Engineer: The target is a Nonomuraea protein of peptidase inhibitor family I36, possibly just one domain of it, and the binder is a nanobody.

Target sequence: MNLSRSTAVALAAIAMTGPLLSTAGPAAARSASAWNCTSLSGSSDSTSDKGGRDVWAECHKGNEWVRAYFRAYKETLELEDHHGSDPNSVVAYLTVAGVGTARFEGAGLRDRSYDEGKAVSVKVCTSDSSTKVCHTQGGGRT

Starting nanobody: DVQLQESGGGLVQAGGSLRLSCAASGSLLSMTDVGWWRQAPGKEREFVARIFRKDLIQLADSVKGRFTISIDSAENTLALQMNRLKPEDTAVYYCFAYKGTSYWGQGTQVTVSS

Co-folded model of the target and the binder:
């Protein structure tokens, strides 16, 4: 049902929302999209756990940054929150093949025990707010 | 409580080279991250290069093929070799190290004249 009446409402409703012509929002949205989540994120063979692979998802904007860093050695996840302009906590998700996804909120070091040889990916989000920017990085292995 | 001190900045013609050095009071090889960031007038500080986990070099796209980062472990210094400099490389360059806490140098000015 496509309503041909859509044209009749647009003109009258403008008066109640006079600021509707205020399109300043695009500038703010572009500022939020200024996070770079690709140039520093990656994965690499573990230097301490043969057969394991580390993986990290990292986002930065100016000198602010967040990182979720999985080390295959001792199977730790370290969350870094250097996003001081946003009081909401960094969020990360650790996904291990055959196990599932765990969510972590706030900076800190965590450990979990997993069987060896499982594929790992991590996701970092700049905060737990609706304006967050997230990135998922694969290539890890327990 | 790691102290970082940059040197080697200056004025150079476009196409020229500079080598920045960062002396550290604590072991750079013990850091998770050591690297260089820069800030041009009116812009946010931006990533340039780092050594991550002491074995992985990462460079900003804008400097790949032109800049090289290295650690001299005997002197405990971090270096940034900058070749084929462009006017857009003009900035204050900051040495950075991280292990649980961020450490920043005071910065050194690089000016590339056209």
């Amino acid at each position: 049902m496509n309503l041909s009446r859509s044209t009749a409402v647009a003109l009258a409703a403008i008066a109640m929302t006079g600021p509707l012509l205020s399109t300043a929002g695009p500038a703010a949205a572009r500022s939020a999209s200024a996070w770079n989540c690709t140039s520093l994120s990656g994965s690499s063979d573990s230097t301490s756990d043969k057969g394991g692979r580390d993986v990290w998802a990292e986002c930065h904007k100016g000198n602010e940054w967040v990182r979720a860093y999985f080390r295959a050695y001792k199977e730790t996840l370290e969350l870094e929150d250097h996003h001081g302009s946003d009081p909401n906590s960094v969020v990360a998700y650790l996904t291990v093949a055959g196990v599932g996804t765990a969510r972590f909120e706030g900076a800190g070091l965590r450990d979990r025990s997993y069987d060896e040889g499982k594929a790992v990916s991590v996701k970092v989000c700049t905060s737990d707010s609706s304006t967050k920017v997230c990135h998922t990085q694969g290539g890890g292995r327990t | 409580d790691v102290q970082l001190q940059e040197s080697g900045g200056g004025l150079v013609q476009a196409g020229g080279s500079l080598r920045l050095s960062c002396a550290a009071s604590g072991s750079l090889l013990s850091m998770t991250d050591v690297g260089w960031w820069r800030q041009a007038p009116g812009k946010e500080r931006e990533f340039v290069a780092r050594i991550f986990r002491k074995d992985l070099i990462q460079l900003a796209d804008s400097v790949k093929g032109r800049f090289t980062i290295s650690i001299d472990s005997a002197e405990n210094t971090l270096a940034l070799q900058m070749n084929r400099l462009k006017p857009e490389d003009t900035a204050v360059y900051y040495c950075f190290a991280y292990k649980g806490t961020s450490y920043w140098g005071q910065g050194t000015q690089v000016t590339v004249s056209s």

Numbering runs sequentially along each chain, not by an antibody scheme. What is the site like?

Analyst: It is a face of strands with adjoining loops, where the target's aromatic W56, W65 and Y69 lie among charged residues such as D54, E58, R67 and E80. All structures and changes in binding discussed here are computed, not measured.

Engineer: Take F52H/D55N, in CDR2. F52 rests against target W56, R67 and Y69, while D55 grazes target T47. Is this variant predicted to bind more tightly than the start?

Analyst: No, far less tightly, and no reliable pose emerges. Polar histidine may suit that aromatic patch poorly, but either substitution could be responsible.

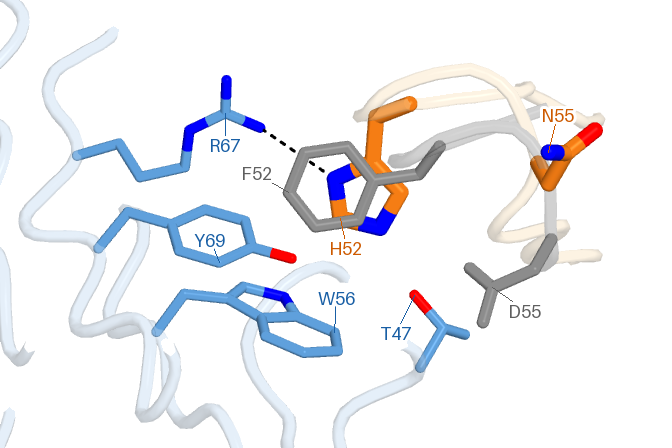
F52H/D55N beside target T47, W56, R67 and Y69, with old side chains gray, new ones orange and target residues blue. Each close-up shows one of several predicted models, with close polar atoms joined by dashes; a bond that most other predictions lack is treated as absent in the text.

Engineer: Suppose D33L/Q58N were present. D33, in CDR1, forms a salt bridge with target R67 and lies near target E58. Q58 touches target L40 and hydrogen-bonds to its backbone. Would predicted binding be poorer?

Analyst: Yes, much poorer. Leucine only brushes R67, the shorter asparagine loses the backbone bond, and framework contacts with target H60 and G62 disappear. Either lost polar interaction could matter.

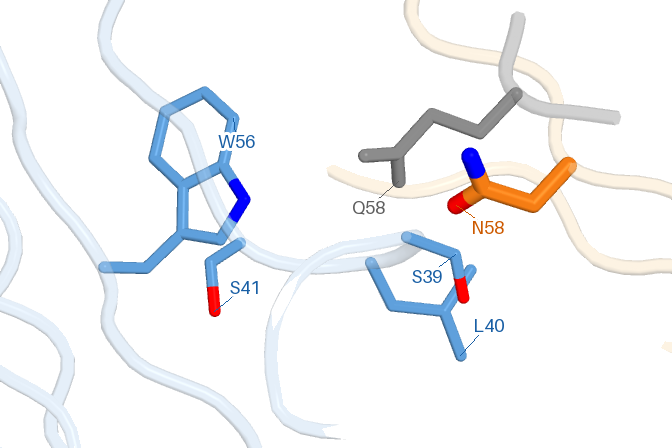
Q58N with target S39, L40, S41 and W56.

Engineer: Tag D33P, which replaces that same partner of target R67: better, worse or tie in the predictions?

Analyst: Far worse, with no dependable pose. Proline cannot form the salt bridge and may also distort the loop.

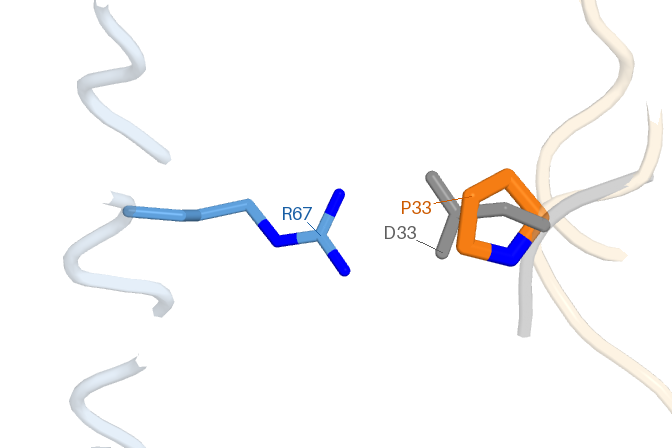
D33P, laid onto the earlier pose, beside target R67.

Engineer: F52P replaces the ring lying against target W56, R67 and Y69. How does predicted affinity change?

Analyst: It falls sharply, and the pose is again uncertain. Proline probably covers too little of the patch and may strain the backbone.

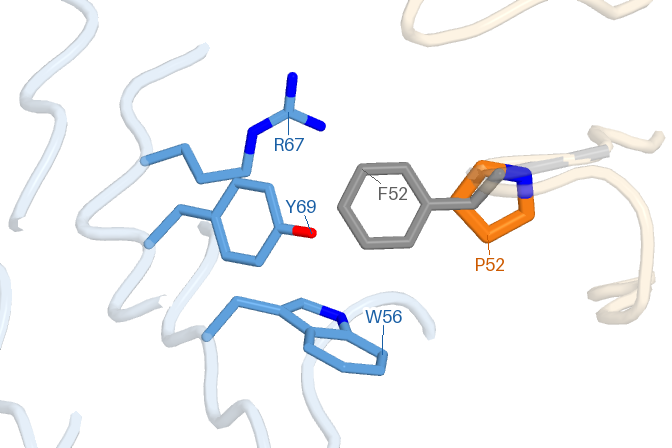
F52P, laid onto the earlier pose, with target W56, R67 and Y69.

Engineer: In CDR3, Y98 contacts target W65, E80 and H82, hydrogen-bonding to the last two. I need a binder at least as good as the start. Does Y98N clear that bar?

Analyst: Yes, it is predicted to surpass it, and becomes the working design. Asparagine keeps the W65 contact and E80 bond, while binder S102 now bonds to H82. Perhaps the tyrosine ring is too bulky here.

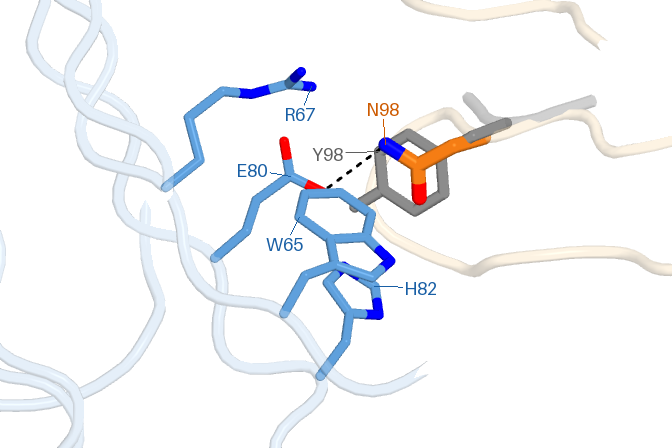
Y98N among target W65, R67, E80 and H82.

Engineer: N98S/S102L changes the residues bonding to target E80 and H82, respectively. Is that favourable for predicted binding?

Analyst: No, unfavourable. S98 retains both of asparagine's contacts, L102 leans on target W65 and H82, and binder T32 meets target Y69. Losing the H82 bond may outweigh the added packing, though neither substitution is isolated.

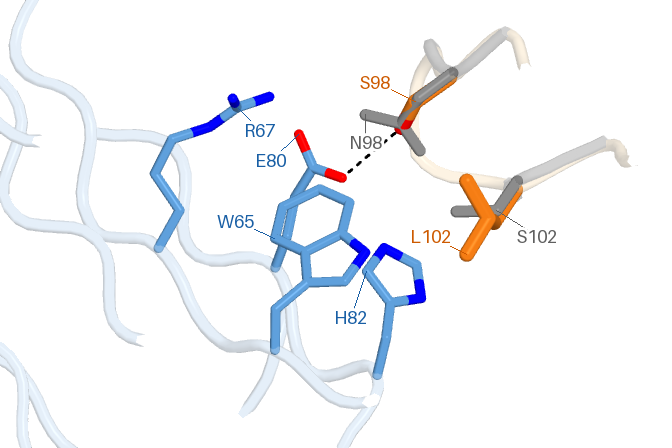
N98S/S102L with target W65, R67, E80 and H82.

Engineer: R53, in CDR2, forms a salt bridge with target D54, hydrogen-bonds to target S44 and the D45 backbone, and touches target Y69. Is R53Y predicted to bind more tightly than the working design?

Analyst: No, far less tightly. Tyrosine lies against target Y69 and R71 and bonds to target E78. The pose shifts, and binder R50 and Q58 lose their packing against target L40, although W37 gains some. In this background, the new contacts apparently cannot replace arginine's network.

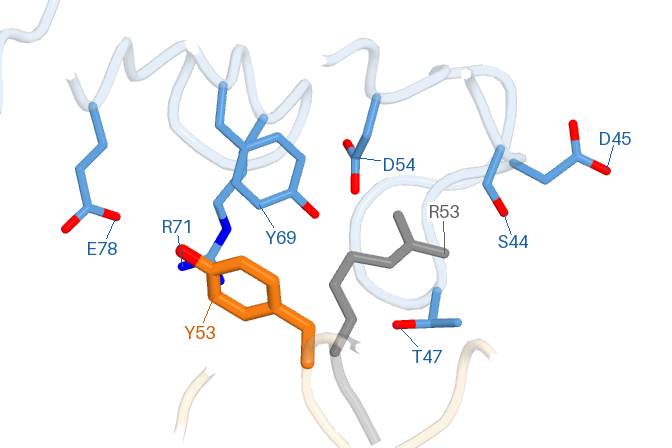
R53Y with target S44, D45, D54, Y69, R71 and E78.

Engineer: Suppose F52M replaced the phenylalanine on target W56, R67 and Y69. Would the modelled binder be poorer?

Analyst: Yes, poorer. Methionine reaches W56 and Y69 but not R67. A flat, nonpolar ring probably fits this patch better than a flexible chain.

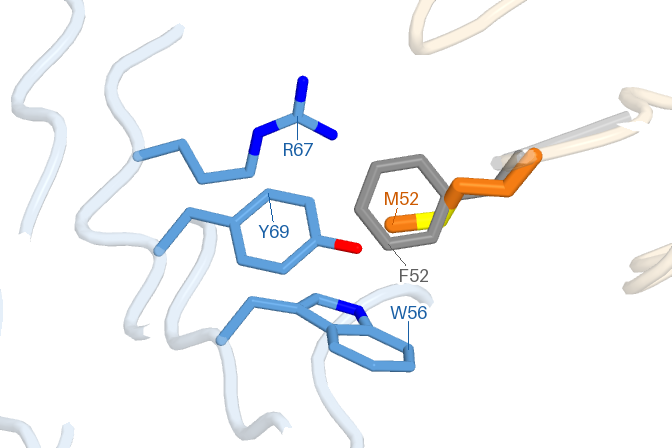
F52M against target W56, R67 and Y69.

Engineer: Tag the prediction for R53K/T101S: better, worse or tie? R53 holds its network around target D54, and T101 skims target H82.

Analyst: Tie, so the working design stays. Lysine keeps the salt bridge, the S44 bond and the Y69 contact, and also touches target W56. S101 remains marginal. Conserving the charge plausibly preserves what matters in this pose.

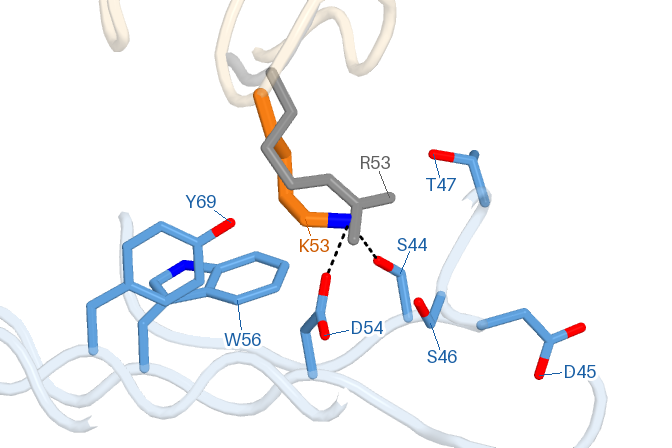
R53K near target S44, D54, W56 and Y69.

Engineer: L56, in CDR2, sits against target W56. What does L56V do to predicted affinity?

Analyst: It holds steady, and the substitution is not kept. Valine still reaches the tryptophan, though binder R53 loses contact with target Y69. A smaller hydrophobic side chain seems sufficient.

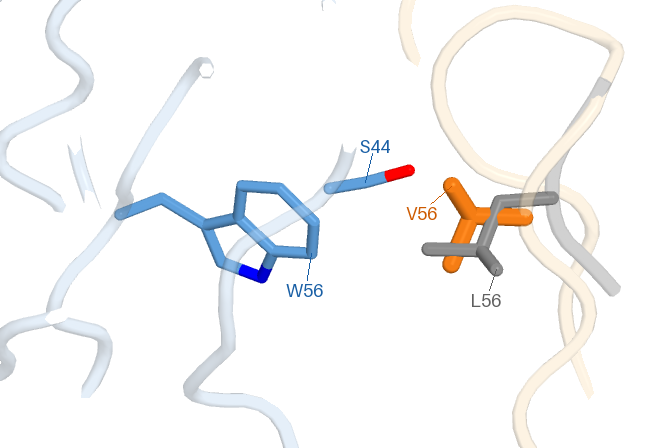
L56V beside target S44 and W56.

Engineer: R53N/G100E replaces the partner of target D54 and a glycine just within reach of target E78, E80 and H82. Does it at least match the working design?

Analyst: No, it is predicted to fall short. N53 trades arginine's network for a bond to target Y69, and E100 stays peripheral. The lost salt bridge or the extra acid near target glutamates could explain it.

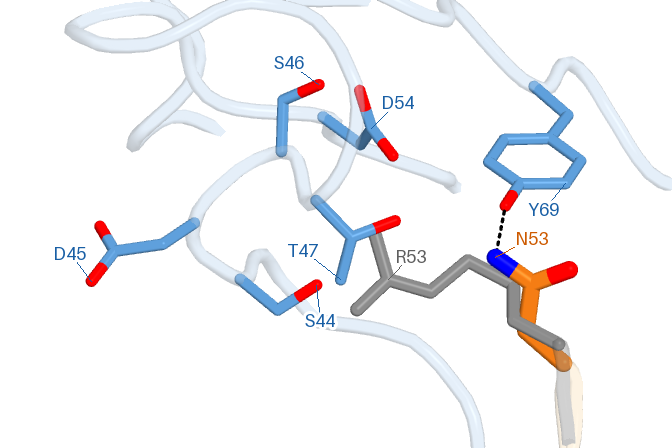
R53N with target S44, D45, D54 and Y69.

Engineer: D33E/R53Y changes the salt-bridge partners of both target R67 and target D54. Is the prediction favourable?

Analyst: Yes, favourable, and this becomes the working design. E33 keeps the R67 bridge, while Y53 again meets target Y69, R71 and E78. The pose shifts: binder T32 bonds to target E78, D55 bonds to target T47, and W37 touches target L40, as framework contacts with target G62 and N63 vanish.

Since R53Y alone fares so badly, D33E makes the difference when tyrosine is present. Its extra length may hold R67 comfortably from the shifted position. Its value alone is unknown.

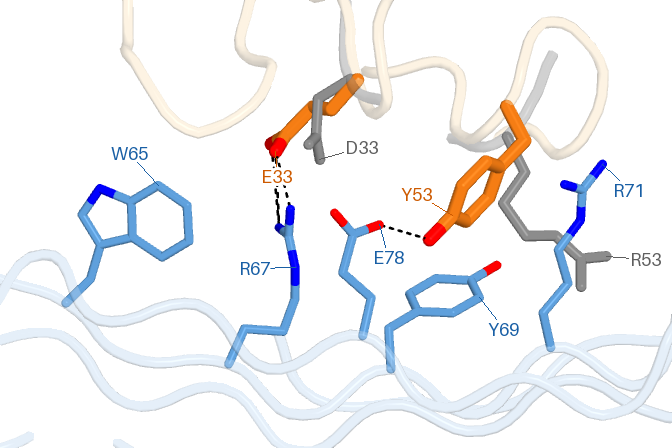
D33E/R53Y, with the old binder laid onto the new pose, near target R67, Y69, R71 and E78.

Engineer: N98 touches target W65 and bonds to target E80. Is N98M predicted to bind more tightly?

Analyst: No, about as tightly, so asparagine stays. Methionine contacts both without a hydrogen bond, while binder T32 loses its bond to target E78 and W37 leaves target H60. Packing can apparently stand in for the E80 bond.

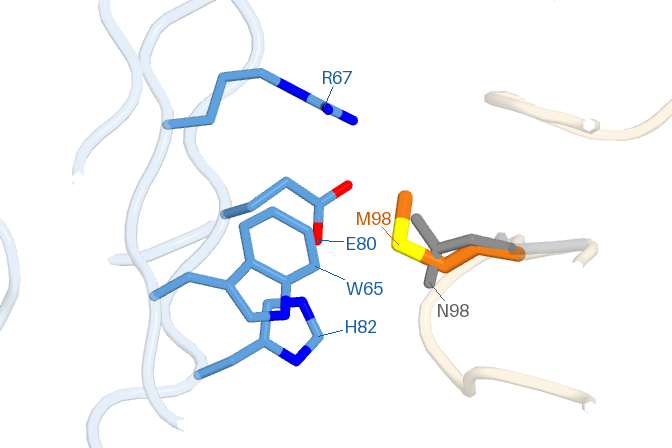
N98M, with the old binder laid onto the new pose, near target W65, R67, E80 and H82.

Engineer: Suppose F96L/S102D were present. In this pose both CDR3 residues only graze target W65, and S102 also skims target H82. Would predicted binding suffer?

Analyst: Yes, greatly. L96 has no lasting target contact, and D102 bonds to W65. Elsewhere, binder T32, D55 and Q58 lose contacts with target E78, S48 and W56, respectively. The local contacts don't explain so large a drop; F96 might support the loop's shape.

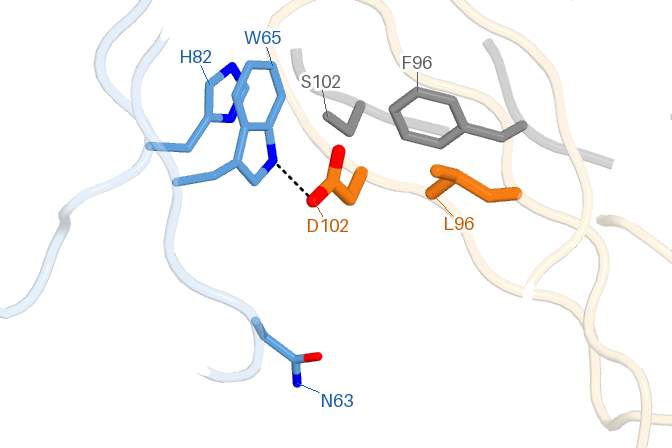
F96L/S102D with target N63, W65 and H82.

Engineer: T32 bonds to target E78, and L56 now rests on target S44, D54 and W56. Is T32N/L56V better, worse or a tie?

Analyst: Better in the predictions, making it the working design. N32 keeps the E78 bond, and V56 keeps D54 and W56. The pose shifts, and binder D55 gains bonds to target S46 and the T47 backbone. Valine may let that loop come closer, but its earlier tie comes from another background, so neither substitution can take the credit.

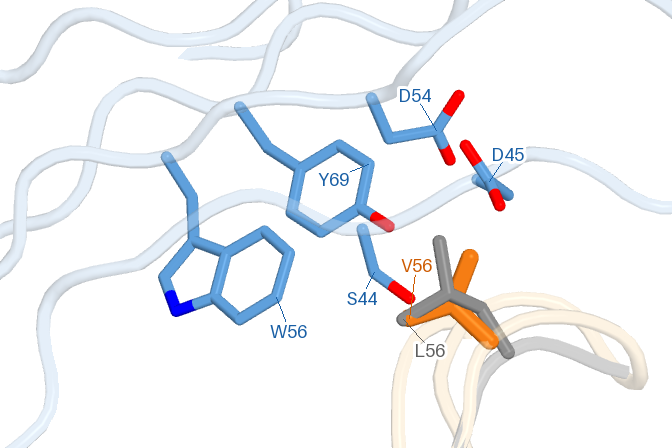
L56V, with the old binder laid onto the new pose, near target S44, D54 and W56.

Engineer: R50, in CDR2, forms a salt bridge with target E58 and bonds to the target L40 backbone, close to the like-charged target R67. How does R50K change predicted affinity?

Analyst: It falls. Lysine keeps the bridge and remains near R67, but loses the backbone bond. Arginine's broader head probably serves both partners at once.

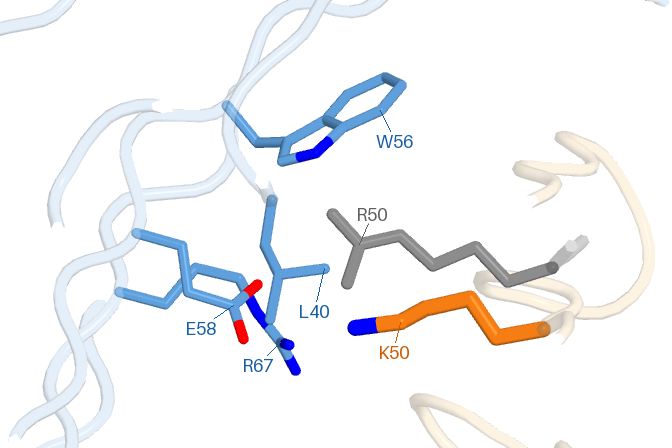
R50K among target L40, W56, E58 and R67.

Engineer: Which design is best overall?

Analyst: The one carrying T32N/D33E/R53Y/L56V/Y98N. It is predicted to bind far better than the start, with a confidently modelled interface.

Final nanobody: DVQLQESGGGLVQAGGSLRLSCAASGSLLSMNEVGWWRQAPGKEREFVARIFYKDVIQLADSVKGRFTISIDSAENTLALQMNRLKPEDTAVYYCFANKGTSYWGQGTQVTVSS

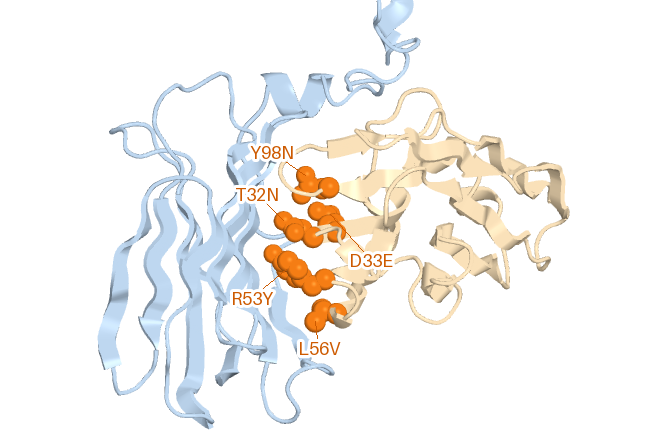
The final complex, with the target pale blue, the binder pale orange and side chains differing from the start as orange spheres.

Engineer: What does this target want from a binder?

Analyst: The predictions favor an acid at 33 for target R67, arginine at 50 for target E58 and the L40 backbone, and phenylalanine at 52 across target W56, R67 and Y69. Position 53 depends on its partner: a positive residue facing target D54 works with D33, while tyrosine facing target Y69, R71 and E78 works with E33.

Around that core, the favored design has N32 bonding to target E78, D55 gripping the target's S46–S48 loop, a small hydrophobe at 56 against target W56, and Q58 bonding to the target L40 backbone. At 98, asparagine or methionine suits target W65 and E80.

The predictions argue against proline at 33 or 52, methionine at 52, lysine at 50, tyrosine at 53 alongside D33, and the F96L/S102D pair.